The target was a winged helix-turn-helix domain-containing protein from Methylococcaceae: MNKPYQTTAQQREILFSHLLAHHRITTLEARTKLDILHPAGRILELRKDGKNIHTYWTTQETPKGKHRIACYVLLSGGSNE

The starting antibody Fv, with heavy (HC) and light (LC) chains each numbered sequentially, was: VH: QVQLVQSGAEVKKPGSSVKVSCKASGGSISNLYISWVRQAPGQGLEWMGWILPGYDITNYAQKFQGRVIITADESSNTAYMELNSLKSEDTAVYYCAKRLNPSYSSSSKTLSYALDIWGQGTMVTVSS VL: DIVLTQTPLSLPVSLGDQASISCRSSQSLVDPANGDQLHWYLQKPGQSPKLLIYKVSNRYSGVPDRFSGSGSGTDFTLKISRVEAEDLGVYFCSQAKLGIPATFGAGTKLELK

Computed backbone of the complex, before any changes:
Amino acid sequence: MNKPYQTTAQQREILFSHLLAHHRITTLEARTKLDILHPAGRILELRKDGKNIHTYWTTQETPKGKHRIACYVLLSGGSNE
Amino acid sequence: QVQLVQSGAEVKKPGSSVKVSCKASGGSISNLYISWVRQAPGQGLEWMGWILPGYDITNYAQKFQGRVIITADESSNTAYMELNSLKSEDTAVYYCAKRLNPSYSSSSKTLSYALDIWGQGTMVTVSS
Amino acid sequence: DIVLTQTPLSLPVSLGDQASISCRSSQSLVDPANGDQLHWYLQKPGQSPKLLIYKVSNRYSGVPDRFSGSGSGTDFTLKISRVEAEDLGVYFCSQAKLGIPATFGAGTKLELK
Repeated sequence: MNKPYQTTAQQREILFSHLLAHHRITTLEARTKLDILHPAGRILELRKDGKNIHTYWTTQETPKGKHRIACYVLLSGGSNE
Repeated sequence: QVQLVQSGAEVKKPGSSVKVSCKASGGSISNLYISWVRQAPGQGLEWMGWILPGYDITNYAQKFQGRVIITADESSNTAYMELNSLKSEDTAVYYCAKRLNPSYSSSSKTLSYALDIWGQGTMVTVSS
Repeated sequence: DIVLTQTPLSLPVSLGDQASISCRSSQSLVDPANGDQLHWYLQKPGQSPKLLIYKVSNRYSGVPDRFSGSGSGTDFTLKISRVEAEDLGVYFCSQAKLGIPATFGAGTKLELK
């Protein structure tokens, strides 16, 4: 069954709700678990809204080589909200 | 329109657990935010937490963290709230309620967190 | 947690009166992304709460136009221009905001004199 389209407002809420529950999310997880293809834009909007989210870059190895992938981490206050 | 029907009243002993069900009809629960709110006799309303079943995301009020478990079963279209280590102070009517549909709140890109459809409530009595 | 203080806690009226209920928030509810998330519910005896007004001033479907909401920031008001018998019950204000626990006011009982 096809999922309904998400608005950008819904994507911000889903992404931040995940960060509240799980502390972190990678770009791959945002795509596969939350159906958010381009989480970086949503993260920037959440930061402008005062959410304390930091980007860490990590290397994911595959048979074809190394790839950089963003990991978004909710810092200070997020673990207490 | 979505309707929410809850399980029946329960009488429990202190120290036990209760699990209240909230079955949706008229729409899939998968993309609904389902909140749980309780009301002790003669008292106001107290938010406990919510679930977004399609993404299995939950959020709990700090007061209930560690004692409440909110779950959903998409195949039965039912949300659940389990409250553990019951005390007499947990005697209350427990409601499930869904968040206002974004499309109903207009075609705007803003969200509403209002709760528009409520279950009928489930009385849970904790007594020795 | 954000505390919502409702006044009065009891509001005796005659049918046809104008009624006004205040809700004051311990913190600003300004939300540029989604608008102020201050909502009003009516609960009649033995019933579930029913949504009246969402996001300060928006009437929910089926709610008569004698109900109006106003306010911003920390101070909000619900007004009933002409009270009818079906309006009697307990009114709750509520707030919710992404990442902040939802809370409710203690309620205002609208009752006949």

All structures and binding changes were predicted computationally, not measured in the laboratory.

The first design introduced HC Lys109Tyr, replacing a lysine that grazed target Ala9. The substitution was predicted to compromise affinity, and the starting antibody remained the incumbent, or best design so far. The variant could not be placed reliably on the target, so no contacts explained the loss.

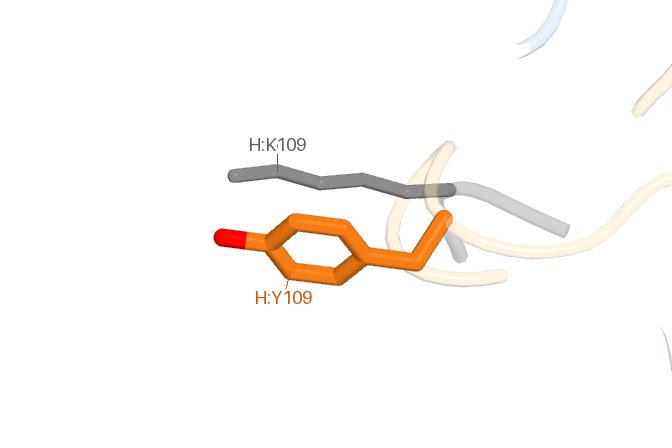
HC Lys109Tyr, with the old side chain gray and the new one orange; target residues, blue in close-ups, are too distant to appear here. Only one of the repeated predictions is pictured each time, with dashes for its possible hydrogen bonds; the text counts only contacts that most of the models share.

The second design combined HC Ile57Pro, Leu111Asn and Tyr113Arg. Ile57 had rested against target Ser17 and His18, Leu111 against target Ala9 and Glu13, and Tyr113 had hydrogen-bonded to that glutamate. The modelled complex appeared less stable than the incumbent. Its geometry was uncertain, but proline may have distorted CDR-H2 while the polar replacements removed nonpolar contact.

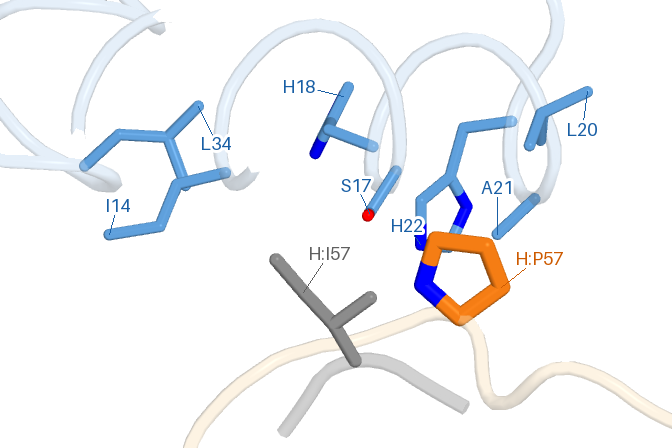
HC Ile57Pro near target Ser17 and His18.

HC Arg99Pro, HC Lys109Glu and LC Gly99Ser were assessed next. The arginine had formed a salt bridge with target Glu13, while the lysine brushed target Ala9 and the glycine target Phe16 and Leu20. The binder was predicted to underperform the incumbent. No dependable pose emerged, and losing the charge partner of Glu13 was one plausible cause.

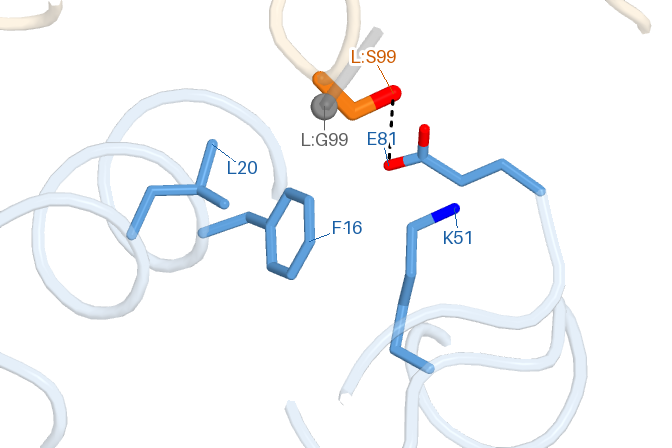
LC Gly99Ser near target Phe16 and Leu20.

HC Asn59Tyr replaced a CDR-H2 asparagine that only just reached target Leu20. Bearing this substitution, the binder was predicted to bind far more strongly, and it became the incumbent. The tyrosine lay against Leu20, probably covering a hydrophobic side chain that the small amide had left exposed. HC Tyr33 also moved its hydrogen bond from target Glu13 to Ser17.

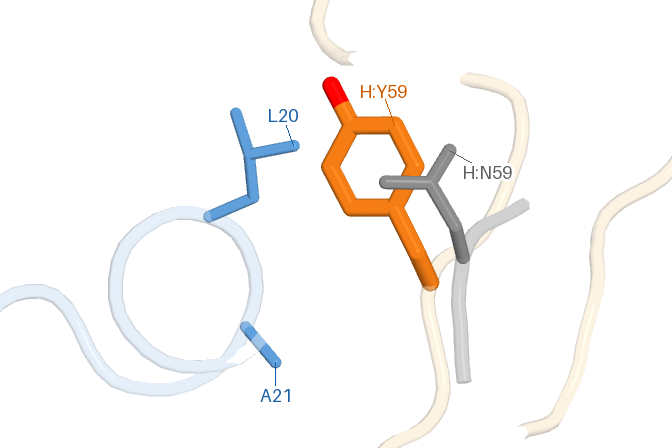
HC Asn59Tyr beside target Leu20 and Ala21.

HC Lys109Tyr was then paired with LC Ala33Lys, at positions that had lightly touched target Ala9 and Asp49, respectively. The pair boosted predicted affinity and was carried forward. Tyr109 settled against Ala9, and LC Lys33 met the oppositely charged Asp49, although it also approached the positive target Arg12. A close approach of like charges between LC Asp31 and target Asp49 disappeared. Because Tyr109 alone had fared worse, either the new lysine supplied the gain or the tyrosine depended on its changed surroundings.

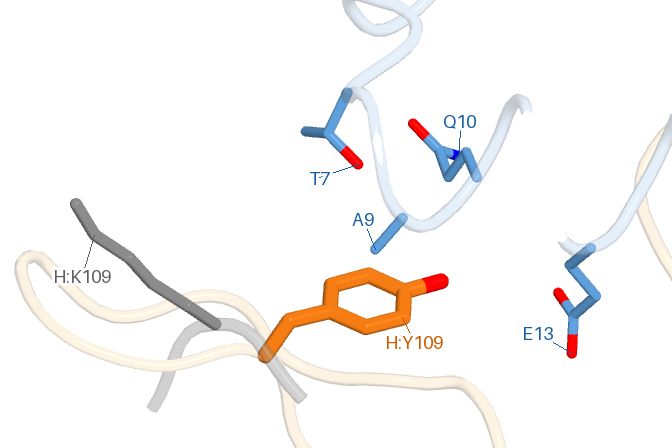
HC Lys109Tyr near target Ala9, Gln10 and Glu13.

HC Tyr55Thr and Tyr113Arg replaced two aromatic residues. Tyr55 had hydrogen-bonded to target Gln6 and covered target Ile14 and Leu34, while Tyr113 bonded to target Glu13. Carrying both substitutions, the modelled complex appeared far less stable than the incumbent. No binding mode was well defined, but threonine was probably too short to span both the polar and the hydrophobic partners of Tyr55, and the arginine may have added to the loss.

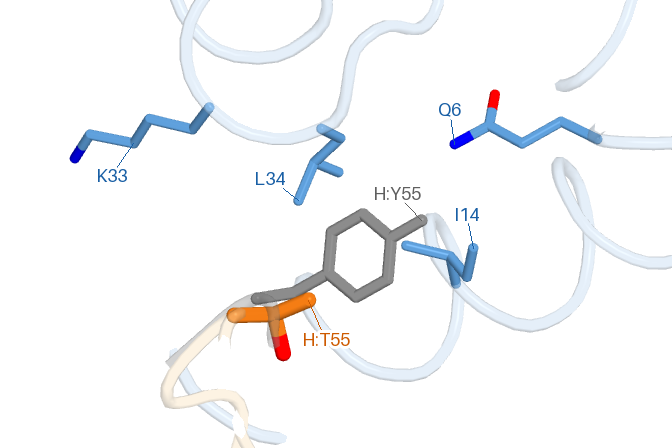
HC Tyr55Thr with target Gln6, Ile14 and Leu34.

LC Gly99Ala added a methyl group where glycine had skimmed target Phe16 and Leu20. The binder was predicted to perform like the incumbent, which was retained. Alanine made fuller contact with both residues, but HC Tyr113 lost its hydrogen bond to target Glu13, perhaps cancelling the benefit.

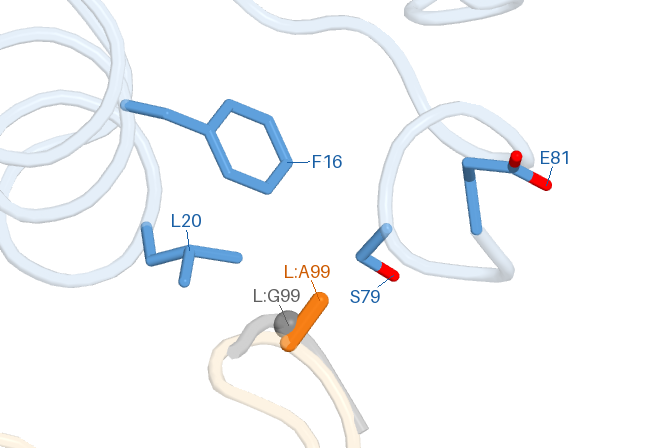
LC Gly99Ala beside target Phe16 and Leu20.

HC Leu32Tyr, Gly54Ala and Leu111Phe followed. Of the old residues, only Leu111 had steadily touched the target, at Glu13. The binder was expected to bind more strongly, and all three substitutions were kept. The pose shifted, with Phe111 still against Glu13, Ala54 grazing target Lys3 and Tyr32 making no lasting contact. The gain may have come from this reseating and could not be assigned to one substitution.

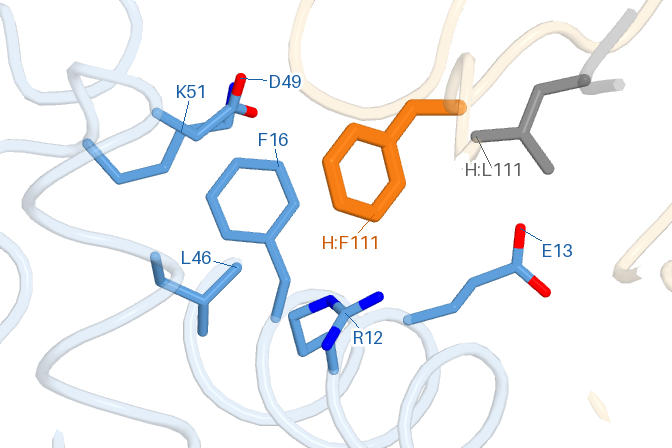
HC Leu111Phe among target Arg12, Glu13, Phe16 and Leu46.

HC Tyr113Leu altered a CDR-H3 residue that by now had no consistent target contact. The substitution raised predicted affinity and was adopted. Leucine made no steady contact either, but HC Phe111 gained contacts with target Arg12 and Leu46, while HC Tyr33 drew away from target Glu13. The effect was probably indirect, with a smaller nonpolar neighbour letting the phenyl ring settle further onto the target.

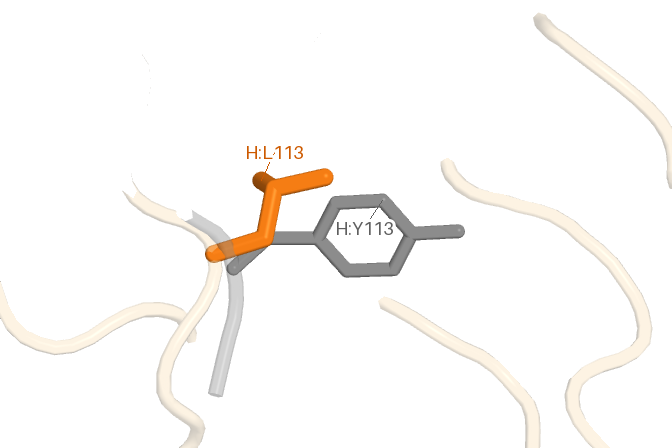
HC Tyr113Leu, with no target residue near enough to be drawn.

In the design with HC Ile57His and Thr110Gln, the old isoleucine had lain against target Ser17 and His18, and the threonine had hydrogen-bonded to target Glu13. The computed complex appeared about as stable as the incumbent, and neither substitution was kept. His57 hydrogen-bonded to Ser17 and the His18 backbone and also reached target Ile14 and Ala21, whereas Gln110 disengaged. Gains at one site may have offset losses at the other.

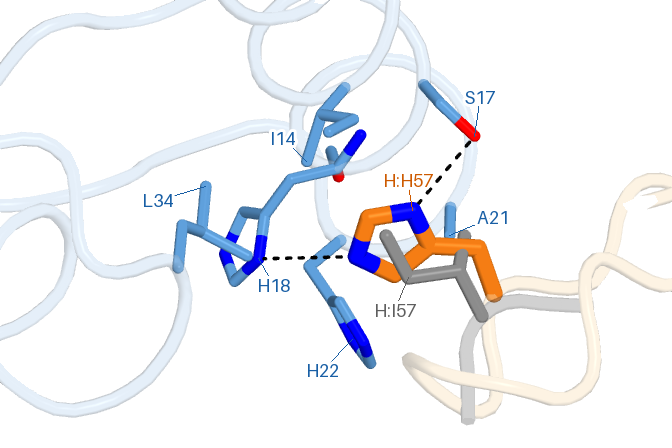
HC Ile57His with target Ile14, Ser17, His18 and Ala21.

HC Tyr55Glu, HC Tyr59Met and LC Leu98Phe were assessed together. Tyr55 had engaged target Gln6, Ile14 and Leu34, Tyr59 target Leu20, and Leu98 target Glu13 and Phe16. The binder was predicted to fall far short of the incumbent. It adopted no reliable pose. A carboxylate facing the hydrophobic Ile14 and Leu34 was a likely liability, though the other substitutions could also have spoiled the fit.

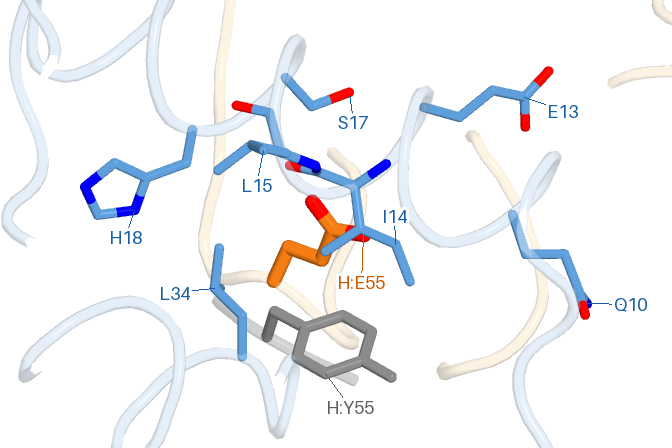
HC Tyr55Glu near target Ile14 and Leu34.

Another design joined the reversion HC Tyr59Asn to HC Tyr104Ser and LC Lys33Phe. Tyr59 had covered target Leu20, and the lysine had met target Asp49. Tyr104 had lain along target Ala9, Gln10 and Glu13, hydrogen-bonding to the last. The binder was predicted to bind less strongly than the incumbent. Asn59 scarcely reached Leu20 and Ser104 lost contact, while Phe33 touched target Lys48 and Asp49 without offering a complementary charge. Given the earlier result at HC position 59, uncovering Leu20 probably contributed.

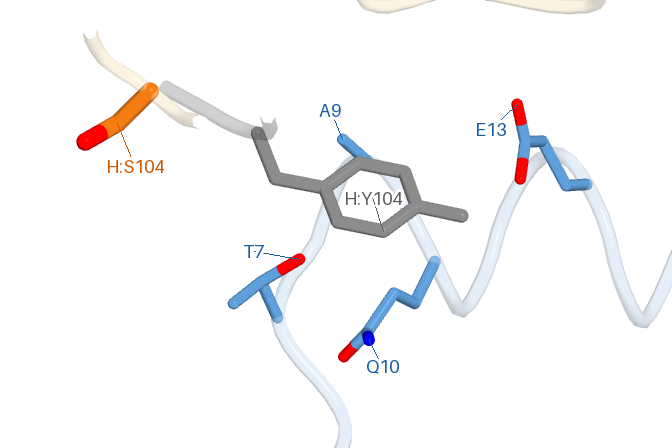
HC Tyr104Ser with target Ala9, Gln10 and Glu13.

HC Tyr33Thr, HC Tyr59Gln and LC Leu98Ser changed, respectively, a hydrogen-bond partner of target Ser17, the ring over target Leu20 and the leucine against target Glu13 and Phe16. The substitutions severely compromised predicted affinity. The resulting contacts could not be established, but smaller polar side chains would presumably cover this partly hydrophobic helix poorly.

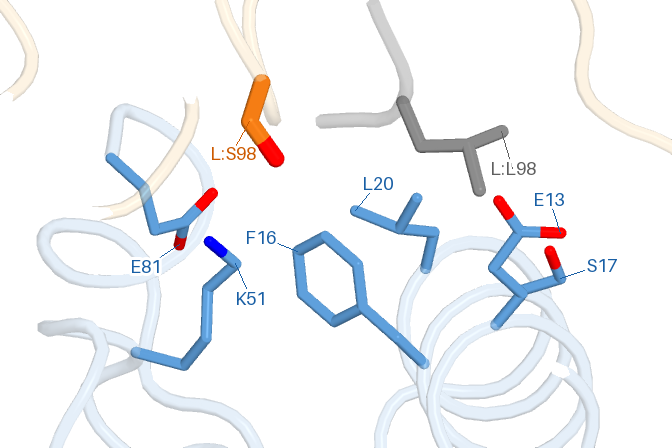
LC Leu98Ser near target Glu13, Phe16 and Leu20.

HC Leu52Pro, Ile57Thr and Tyr109Asn came next. Leu52 had brushed target Ile14, Ile57 had adjoined target Ser17 and His18, and Tyr109 now lay against target Arg12, Glu45 and Asp49. The modelled complex appeared much less stable than the incumbent. Its arrangement was unresolved, although proline may have strained CDR-H2 while threonine and asparagine offered less surface for contact.

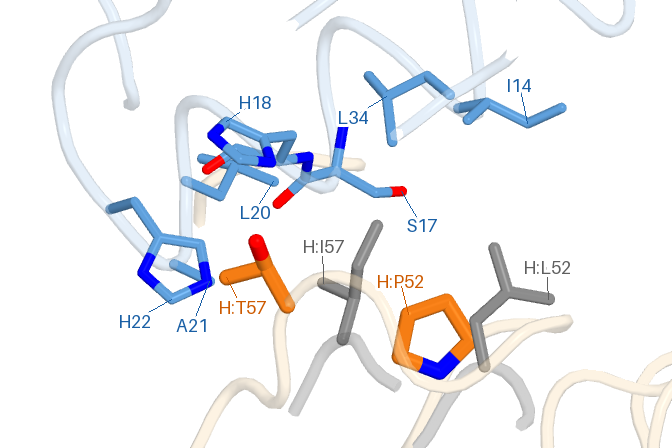
HC Ile57Thr and Leu52Pro near target Ile14, Ser17 and His18.

HC Ile57Val and Thr110Ser each removed one carbon, from the residue against target Ser17 and His18 and from the one bonded to target Glu13. The binder was predicted to underperform the incumbent. Valine kept both contacts, but serine lost the hydrogen bond, possibly because the threonine methyl group had helped orient the hydroxyl.

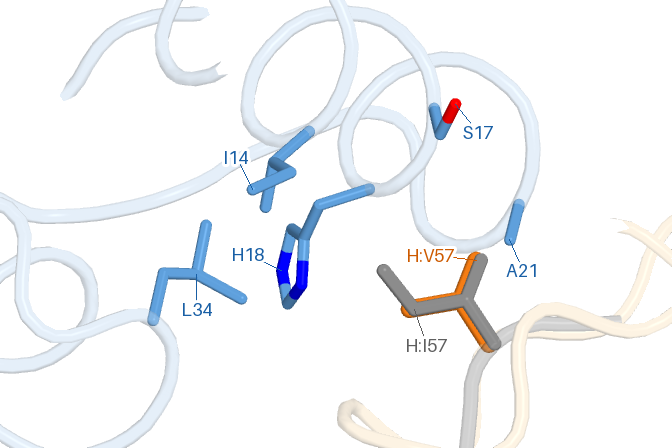
HC Ile57Val beside target Ser17 and His18.

HC Ala54Phe, Tyr104Ser and Ser108Gly were then combined. Only Tyr104 had held steady contacts, with target Ala9, Gln10 and Glu13. The binder was expected to bind with roughly unchanged strength, and the incumbent stood. Ser104 again lost contact, but Phe54 reached target Lys3 and the LC Gly99 backbone hydrogen-bonded to target Ser79. Either Tyr104 mattered less than its contacts suggested, or the new interactions compensated.

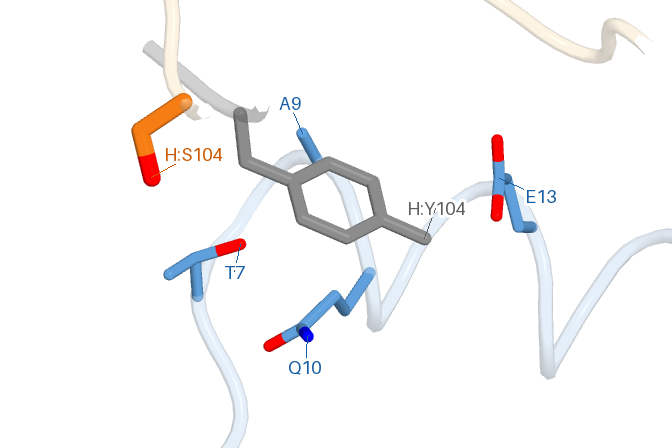
HC Tyr104Ser near target Thr7, Ala9, Gln10 and Glu13.

HC Ile57Val was also tried alone, shortening the side chain against target Ser17 and His18. The substitution lowered predicted affinity, so the earlier loss need not have come from HC Thr110Ser. Valine retained both neighbours and even added target Ala21, which left the decline unexplained by the contacts.

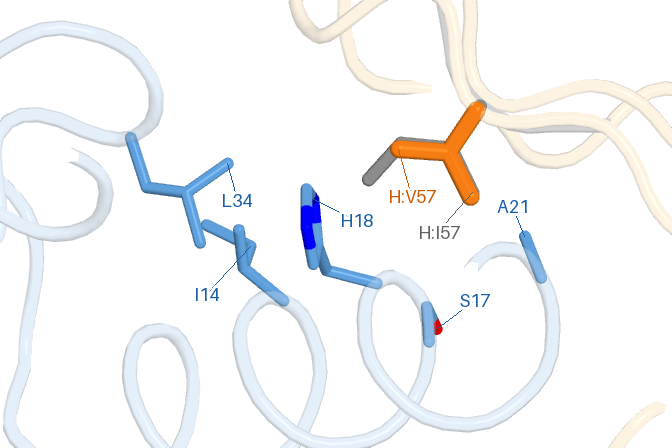
HC Ile57Val with target Ser17, His18 and Ala21.

HC Tyr33Gly, Ala54Gly and Tyr59Arg were introduced together. Tyr33 had bonded to target Ser17 and Tyr59 had covered target Leu20, while Ala54 had no regular partner. The computed complex appeared far less stable than the incumbent. No trustworthy pose was found. Removing two rings, loosening the loops with glycine and placing a charge beside Leu20 could each have contributed.

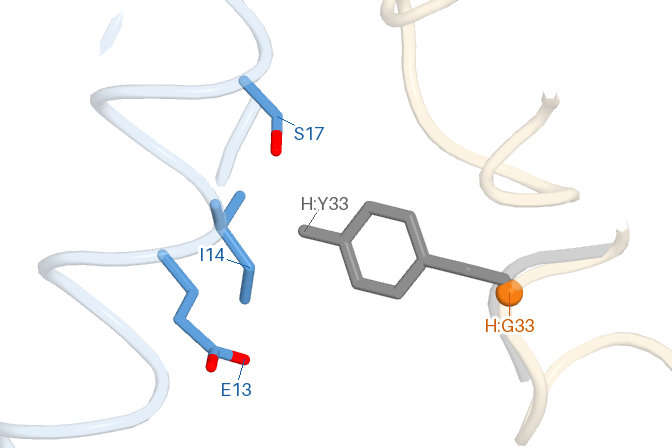
HC Tyr33Gly near target Glu13, Ile14 and Ser17.

The best design overall carried HC Leu32Tyr, Gly54Ala, Asn59Tyr, Lys109Tyr, Leu111Phe and Tyr113Leu, together with LC Ala33Lys. Its interface was modelled with confidence, and it was predicted to bind far better than the starting antibody. Its sequence was: VH: QVQLVQSGAEVKKPGSSVKVSCKASGGSISNYYISWVRQAPGQGLEWMGWILPAYDITYYAQKFQGRVIITADESSNTAYMELNSLKSEDTAVYYCAKRLNPSYSSSSYTFSLALDIWGQGTMVTVSS VL: DIVLTQTPLSLPVSLGDQASISCRSSQSLVDPKNGDQLHWYLQKPGQSPKLLIYKVSNRYSGVPDRFSGSGSGTDFTLKISRVEAEDLGVYFCSQAKLGIPATFGAGTKLELK

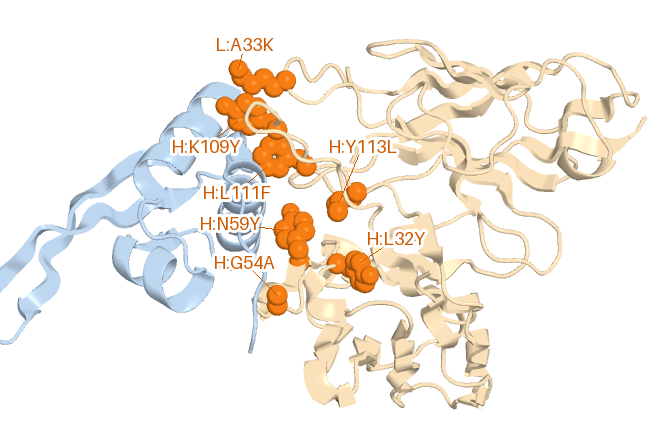
The whole final complex, with the target pale blue, the binder pale orange and the side chains that differ from the start as orange spheres.

Taken together, the predictions favored aromatic and aliphatic side chains along the target helix bearing Glu13, Phe16, Ser17 and Leu20. The clearest evidence supported tyrosine at HC 59, over Leu20, and leucine rather than tyrosine at HC 113, outside direct contact. Combined substitutions supported, less directly, HC Tyr55 across target Gln6, Ile14 and Leu34, HC Tyr33 at target Ser17, and HC Phe111 and LC Leu98 around target Phe16. HC 57 favored isoleucine over valine, with histidine a possible alternative.

The preferred design also met the target's acidic residues with positive or hydrogen-bonding partners: HC Arg99, Thr110 and the possibly replaceable Tyr104 at Glu13, and LC Lys33 at Asp49, where the HC Tyr109 ring also rested. The predictions disfavored designs that put proline at HC 52, 57 or 99, or that exchanged the tyrosines at HC 33, 55 and 59 for smaller polar or charged residues, although these changes were tested only in combinations.